A cysteine, the only one in the chain, sits on a helix at the heart of this site, with leucines and charged side chains around it. The target is an RNA polymerase alpha subunit C-terminal domain-containing protein from Duncaniella.

Target sequence: MFDTPSTSNEFDKYDEPRLHMERLLKAHLVEFDISLRILCPLEKAGIRTLGDLVNQTAKGLRKINQLGRISVETLEKFLAYHGLSLAK

Starting minibinder, 86 residues: EDEEEEIIRELGELFYKAMVYAFGNRKRARKFRKVFAKEIKRMFKKGMSRDEVYDRADEIFRQAIRLGGSEFYDFMDDMLDDDDDD

Predicted complex (target, then binder):
């Protein structure tokens, strides 16, 4: 009277990526591996969540004091790791 | 000197807000901010460069978020090497 104890193929595929993205966009940037040199200027500009960040353009970010080209490139790479990108 | 004070103030404010967000306790967040600011000041007194201070502060900040609560407080006490509170 044994059932197979683990049938690990059951997953809710159609909801999982969307729910993950929604949670990801609401997360505060402080929860991620983003350096303080980048987090401080973002916080001063009111950019606090990942959702706030993806609403910014690269040119917009470059206008923020203390954010240089390398910092913006770092943010672009960080977003790409999460399947995201800055606004166009 | 004024640049160092601005850095301490800005990092302290970010740290406070992050701790309130992460753990929801303003009193504890104020204590952690004070300890964090003291450590940043100590780094500058040791002659660490601005870049070195940011790198070390980043490590401390990340540990605070990862460890949370009382574990981070014990971690900071060990790092400060100041006083034993009985």
């Amino acid at each position: 009277m044994f059932d197979t104890p683990s049938t690990s193929n059951e997953f809710d595929k159609y909801d999982e990526p969307r729910l993950h993205m929604e949670r990801l966009l609401k997360a505060h940037l402080v929860e991620f591996d983003i350096s303080l040199r980048i987090l401080c200027p973002l916080e001063k500009a009111g950019i606090r969540t990942l959702g706030d960040l993806v609403n910014q353009t690269a040119k917009g970010l470059r206008k923020i004091n203390q954010l240089g080209r390398i910092s913006v490139e770092t943010l672009e790479k960080f977003l790409a790791y999460h399947g995201l990108s800055l606004a166009k | 000197e004024d640049e160092e004070e601005e850095i301490i103030r800005e990092l302290g404010e970010l740290f406070y807000k992050a701790m309130v967000y992460a753990f929801g306790n303003r009193k504890r967040a104020r204590k952690f901010r004070k300890v964090f600011a003291k450590e940043i000041k100590r780094m500058f007194k040791k002659g660490m460069s601005r870049d070195e201070v940011y790198d070390r502060a980043d490590e401390i900040f990340r540990q605070a978020i990862r460890l949370g609560g009382s574990e981070f407080y014990d971690f900071m006490d060990d790092m400060l090497d100041d006083d034993d509170d009985d």

The binder meets the site with helices 1 and 3. Every structure described here, like every gain, loss or tie, is computed rather than measured. Each mutant is made from the running best, initially the starting design, and compared with it.

Assuming the binder acquires E10D+I65M, the complex is predicted to be more stable. On helix 1, the shorter D10 keeps the glutamate's packing and salt bridge with target K44. On helix 3, M65 only grazes target V30, as isoleucine did. These contacts do not explain the gain, but both edits carry forward.

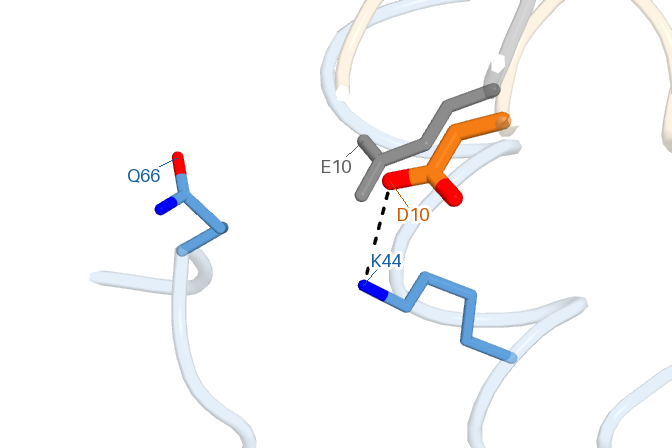
E10D with target K44 and Q66, showing the old side chain in gray, the new in orange and target residues in blue. Only one of the repeated predictions is pictured each time, with dashes for its possible hydrogen bonds; the text follows the consensus of the predictions, so the two can differ.

The predicted binding outcome for L11M is a wash. Leucine on helix 1 rests against target L36 and C40, whereas methionine only brushes C40. Another large nonpolar side chain seems acceptable despite the looser contact. L11 stays.

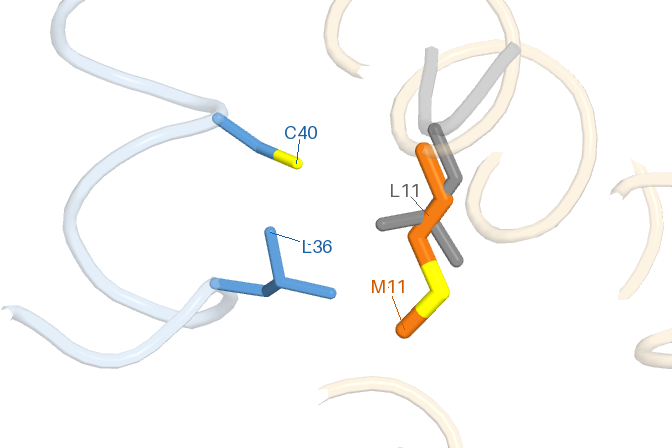
L11M with target L36 and C40.

The binder next receives E3R+D10I+R62Y, and modelled binding improves. I10 gives up the salt bridge to target K44 but lies against C40, E43 and K44. R3, in a loop, skims target N65, while Y62 on helix 3 loses the arginine's hydrogen bonds to the target backbone at V30, F32 and I34. The pose also shifts, and no single edit can take the credit. This mutant becomes the running best.

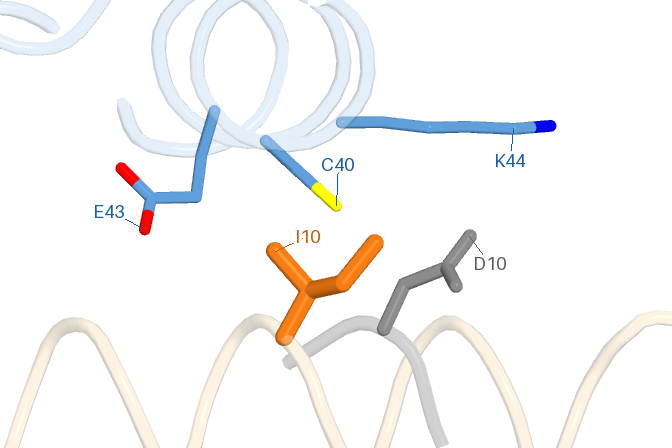
D10I with target C40, E43 and K44.

For the L14V mutant, predicted binding is weaker than that of the running best. Valine on helix 1 still meets target V30, L39 and E43, but being shorter it may fill the space less well, and its branching near the backbone is less suited to a helix. L14 stays.

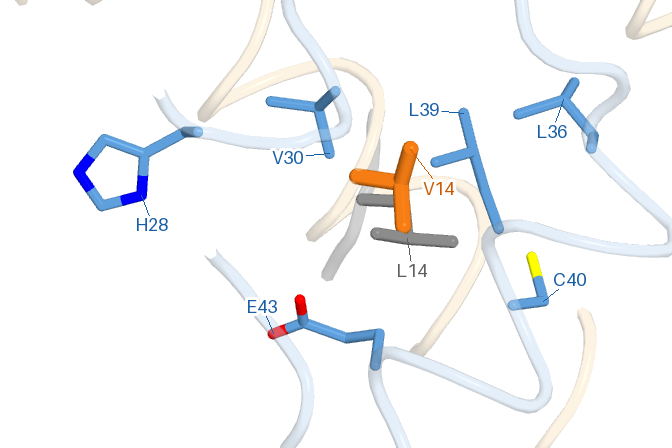
L14V with target H28, V30, L36, L39, C40 and E43.

With L14Y+K17R, the complex is expected to be far less stable. Before the edits, L14 lies against target V30, L39 and E43, and K17 hydrogen-bonds to target H28 and pairs with E43. The mutant cannot be placed reliably, so its contacts are unknown. Tyrosine may be too bulky, though the edits are not separated. Neither is kept.

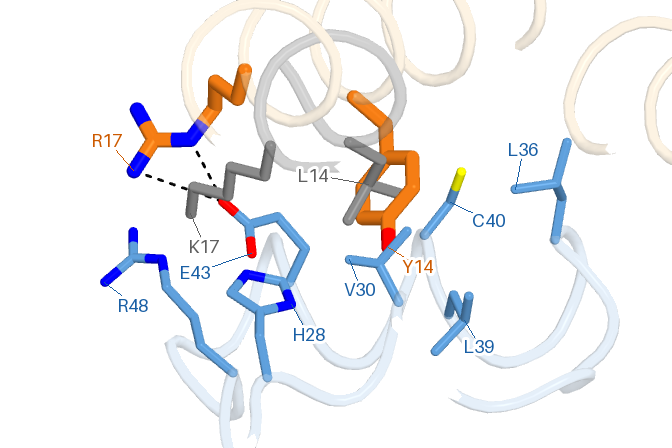
L14Y+K17R with target residues including H28, V30, L39 and E43.

The computed outcome for E6L+Y21R+D51E is a tie. On helix 1, L6 still touches target K44 but loses the salt bridge, while R21 adds a salt bridge to target E31 and a hydrogen bond to H28. On helix 3, E51 keeps the charge pairing with target R37 but loses a backbone hydrogen bond. Gains and losses may cancel, and the running best stands.

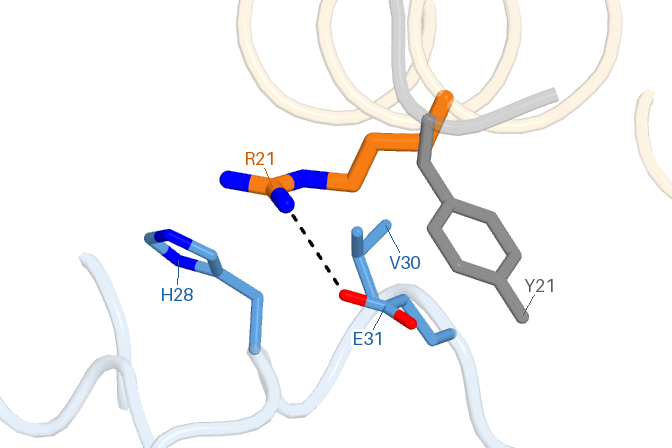
Y21R with target H28, V30 and E31.

The edit D58S is made, and predicted binding declines steeply. Serine on helix 3 preserves the aspartate's contact with target L36 and the hydrogen bond to its backbone, but no longer reaches S35. Those residues lie at the start of a target helix, where exposed backbone amides favor a negative charge, which may be why serine is a poor substitute. D58 stays.

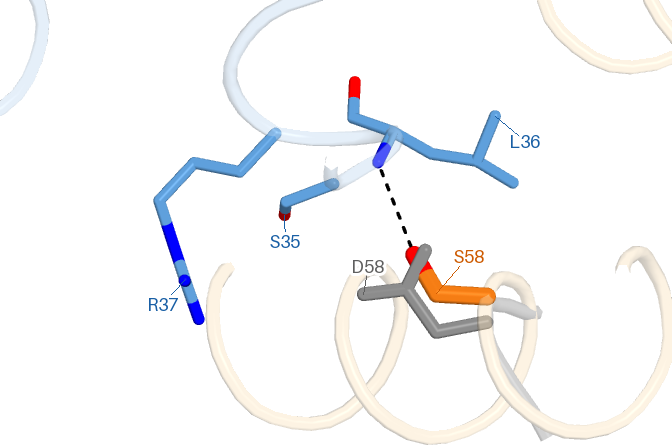
D58S with target S35, L36 and R37.

The R50W mutant is predicted to bind more weakly than the running best. Arginine on helix 3 hydrogen-bonds to Q66 in a target loop, whereas tryptophan finds no lasting contact. A long, flexible polar side chain probably suits this edge better, and R50 is retained.

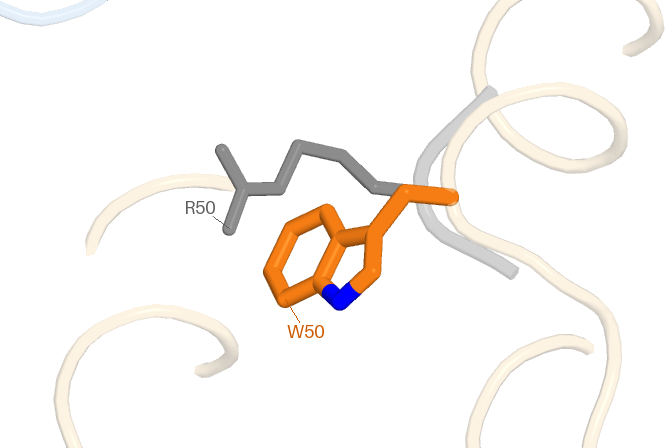
R50W, with the old binder laid onto the new pose and no target residue close enough to draw.

If the binder takes on I10Q+A18E, the modelled complex is much less stable. Q10 keeps contact with target C40 but lets go of E43 and K44. Also on helix 1, E18 retains alanine's contact with target V30 and adds a hydrogen bond to H28, yet brings negative charge near E43. The pose shifts. Lost packing and repulsion could both contribute, and both edits are dropped.

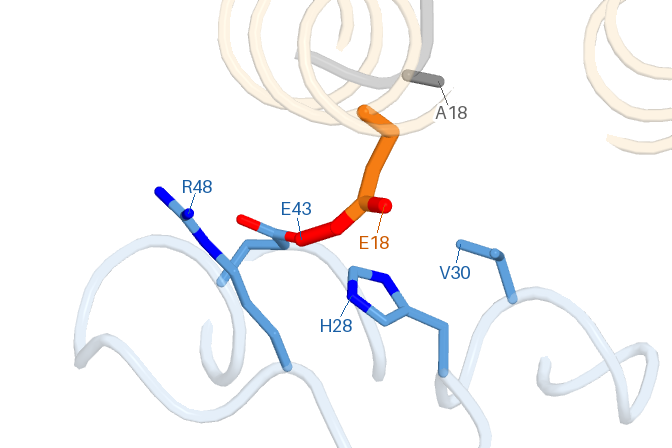
A18E with target H28, V30, E43 and R48, the old binder laid onto the new pose.

Against the running best, the predicted outcome for Y21V is a wash. Valine leans on target E31 as tyrosine does, suggesting that the ring is dispensable here. Y21 remains.

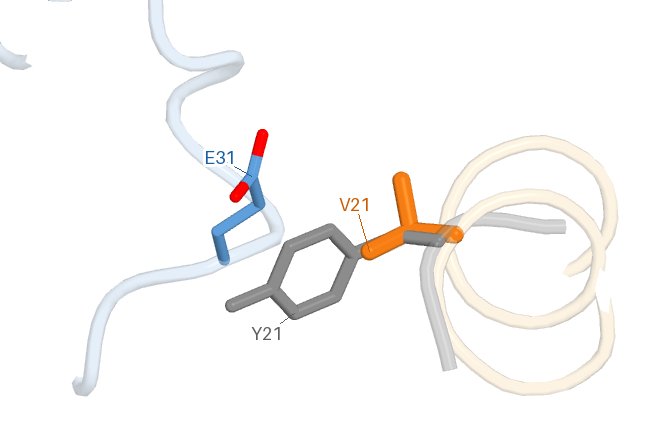
Y21V with target E31.

The binder receives F61E, and the outcome for computed binding is an improvement. Phenylalanine on helix 3 sits against target V30 and L36, while glutamate only skims L36. Meanwhile binder L14 picks up target L36 and C40, and binder D2 forms a salt bridge with target K44. Removing the ring may let helix 1 settle differently, although binder K17 and A18 lose their packing against target H28 and V30, respectively. F61E carries forward.

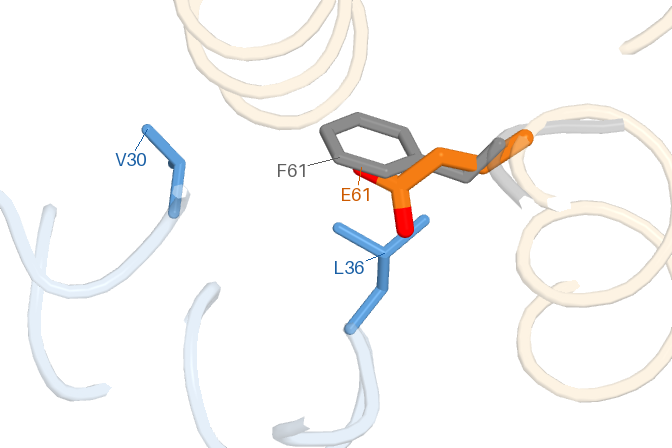
F61E with target V30 and L36.

L14V is now assessed in the E61 background, and its predicted binding is weaker. Valine keeps target L36, L39, C40 and E43 but loses V30. Losses in both backgrounds suggest that leucine fits this largely nonpolar patch better, and it stays.

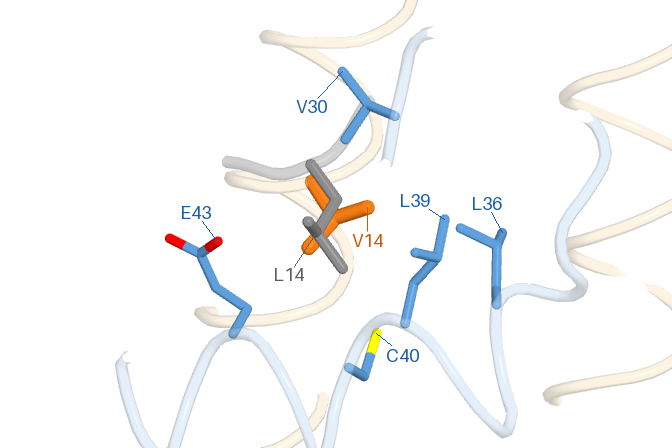
L14V with target V30, L36, L39, C40 and E43.

Assuming the binder acquires I10D, the complex is predicted to be far less stable. Isoleucine's packing across target C40, E43 and K44 dwindles to glancing contact with C40 and K44, and binder D2 loses its salt bridge. This reversal isolates position 10 and suggests that covering the cysteine and the carbon stems of its charged neighbors matters more than offering K44 an acid. I10 stays.

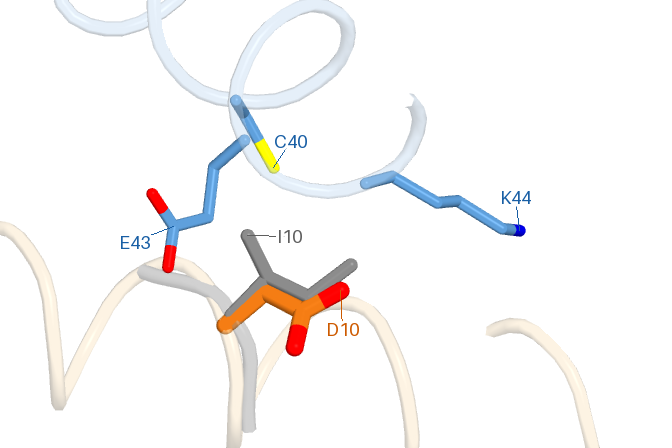
I10D with target C40, E43 and K44.

The modelled binding outcome for E13A+Q63A+D81N is a loss. A13 removes a helix 1 charge that lay near target E43, which would ordinarily ease repulsion. Positions 63 and 81, on helices 3 and 4, have no persistent target contact before or after. The contacts leave this result unexplained, and the edits are discarded.

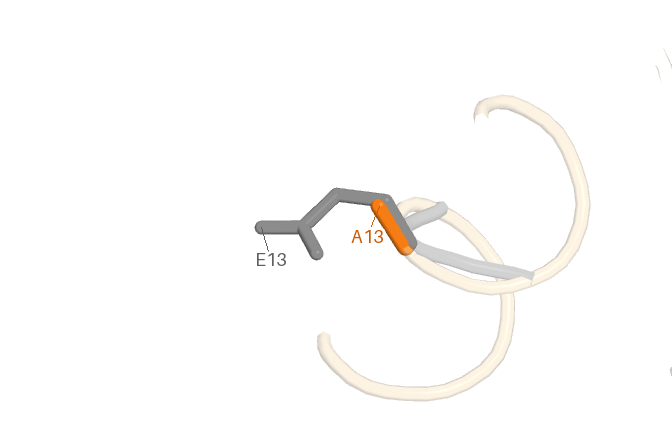
E13A, with the old binder laid onto the new pose and no target residue near enough to show.

The edit L11A is made, and predicted binding falls sharply. Alanine loses target L36 and scarcely reaches C40. Methionine had similarly sparse contacts without a penalty, so the likely difference is nonpolar bulk, which may fill space or support the binder's own helices. L11 is retained.

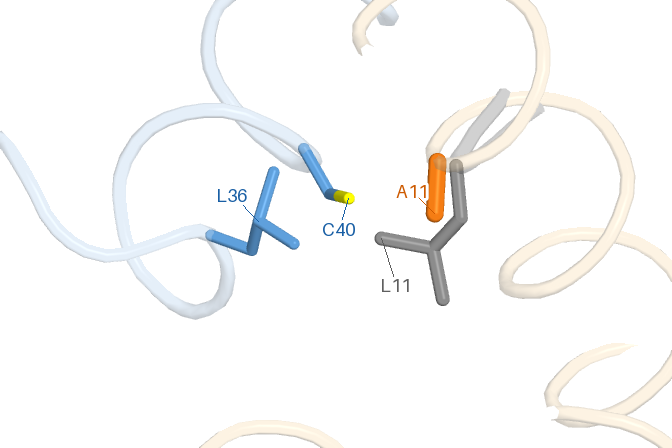
L11A with target L36 and C40.

For the L14K mutant, expected binding is far weaker than that of the running best, and no dependable pose emerges. Leucine nestles among target V30, L36, L39, C40 and E43. Burying a charge there probably costs more than pairing with E43 could repay. L14 stays.

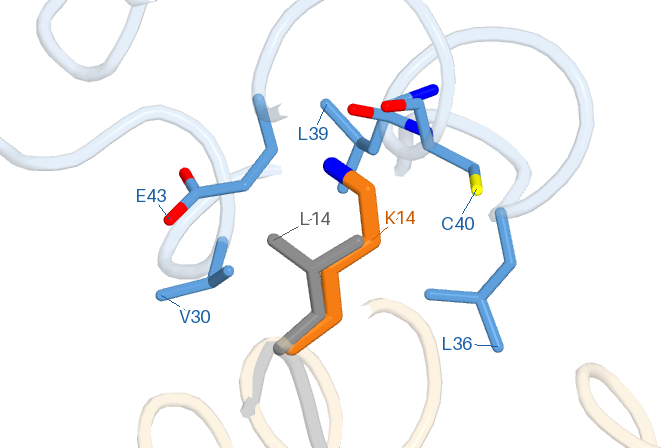
L14K laid onto the earlier design's pose, with target V30, L36, L39, C40 and E43.

With Y21F, the complex is predicted to be about as stable as before. Phenylalanine keeps the contact with target E31, so the tyrosine hydroxyl appears to add little. The running best is unchanged.

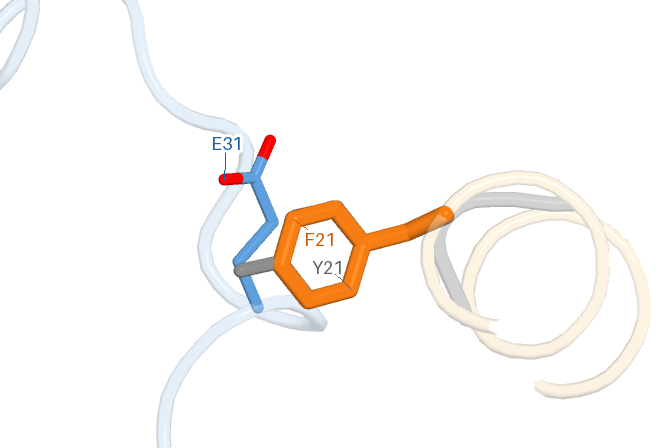
Y21F with target E31.

The best design overall is the F61E mutant, which differs from the start by E3R+E10I+F61E+R62Y+I65M. It is predicted to bind far better than the starting design, and its interface is modelled with confidence.

Final sequence: EDREEEIIRILGELFYKAMVYAFGNRKRARKFRKVFAKEIKRMFKKGMSRDEVYDRADEIEYQAMRLGGSEFYDFMDDMLDDDDDD

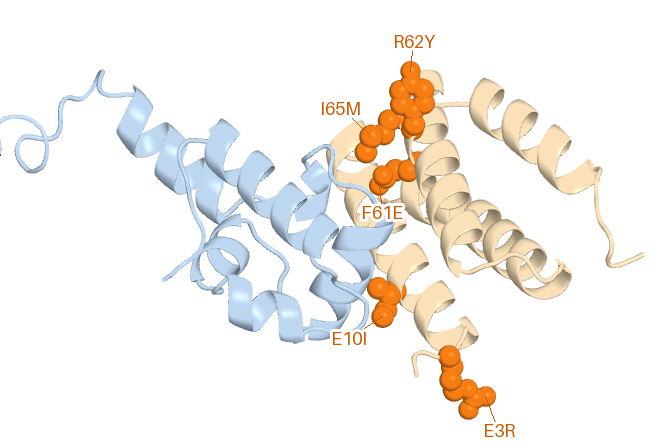
The final complex, with the target pale blue, the binder pale orange and side chains that differ from the start as orange spheres.

The predictions favor a binder whose helix 1 lays nonpolar side chains over target C40 and its surroundings: isoleucine at 10, leucine or methionine at 11, and leucine at 14. On helix 3 they favor aspartate at 58 against target S35 and L36, arginine at 50 near target Q66, and glutamate over phenylalanine at 61. Binder D51, Y54 and D55 gather around target R37, and binder D2, E6 and K17 pair with target K44 or E43, though none of these is tested alone. Binder position 21 accepts tyrosine, phenylalanine or valine.

The edits to avoid, by these predictions, are aspartate at 10, alanine at 11, valine or lysine at 14, tryptophan at 50 and serine at 58. Tyrosine at 14 and an acid at 18 are also suspect, although each appears only alongside another edit.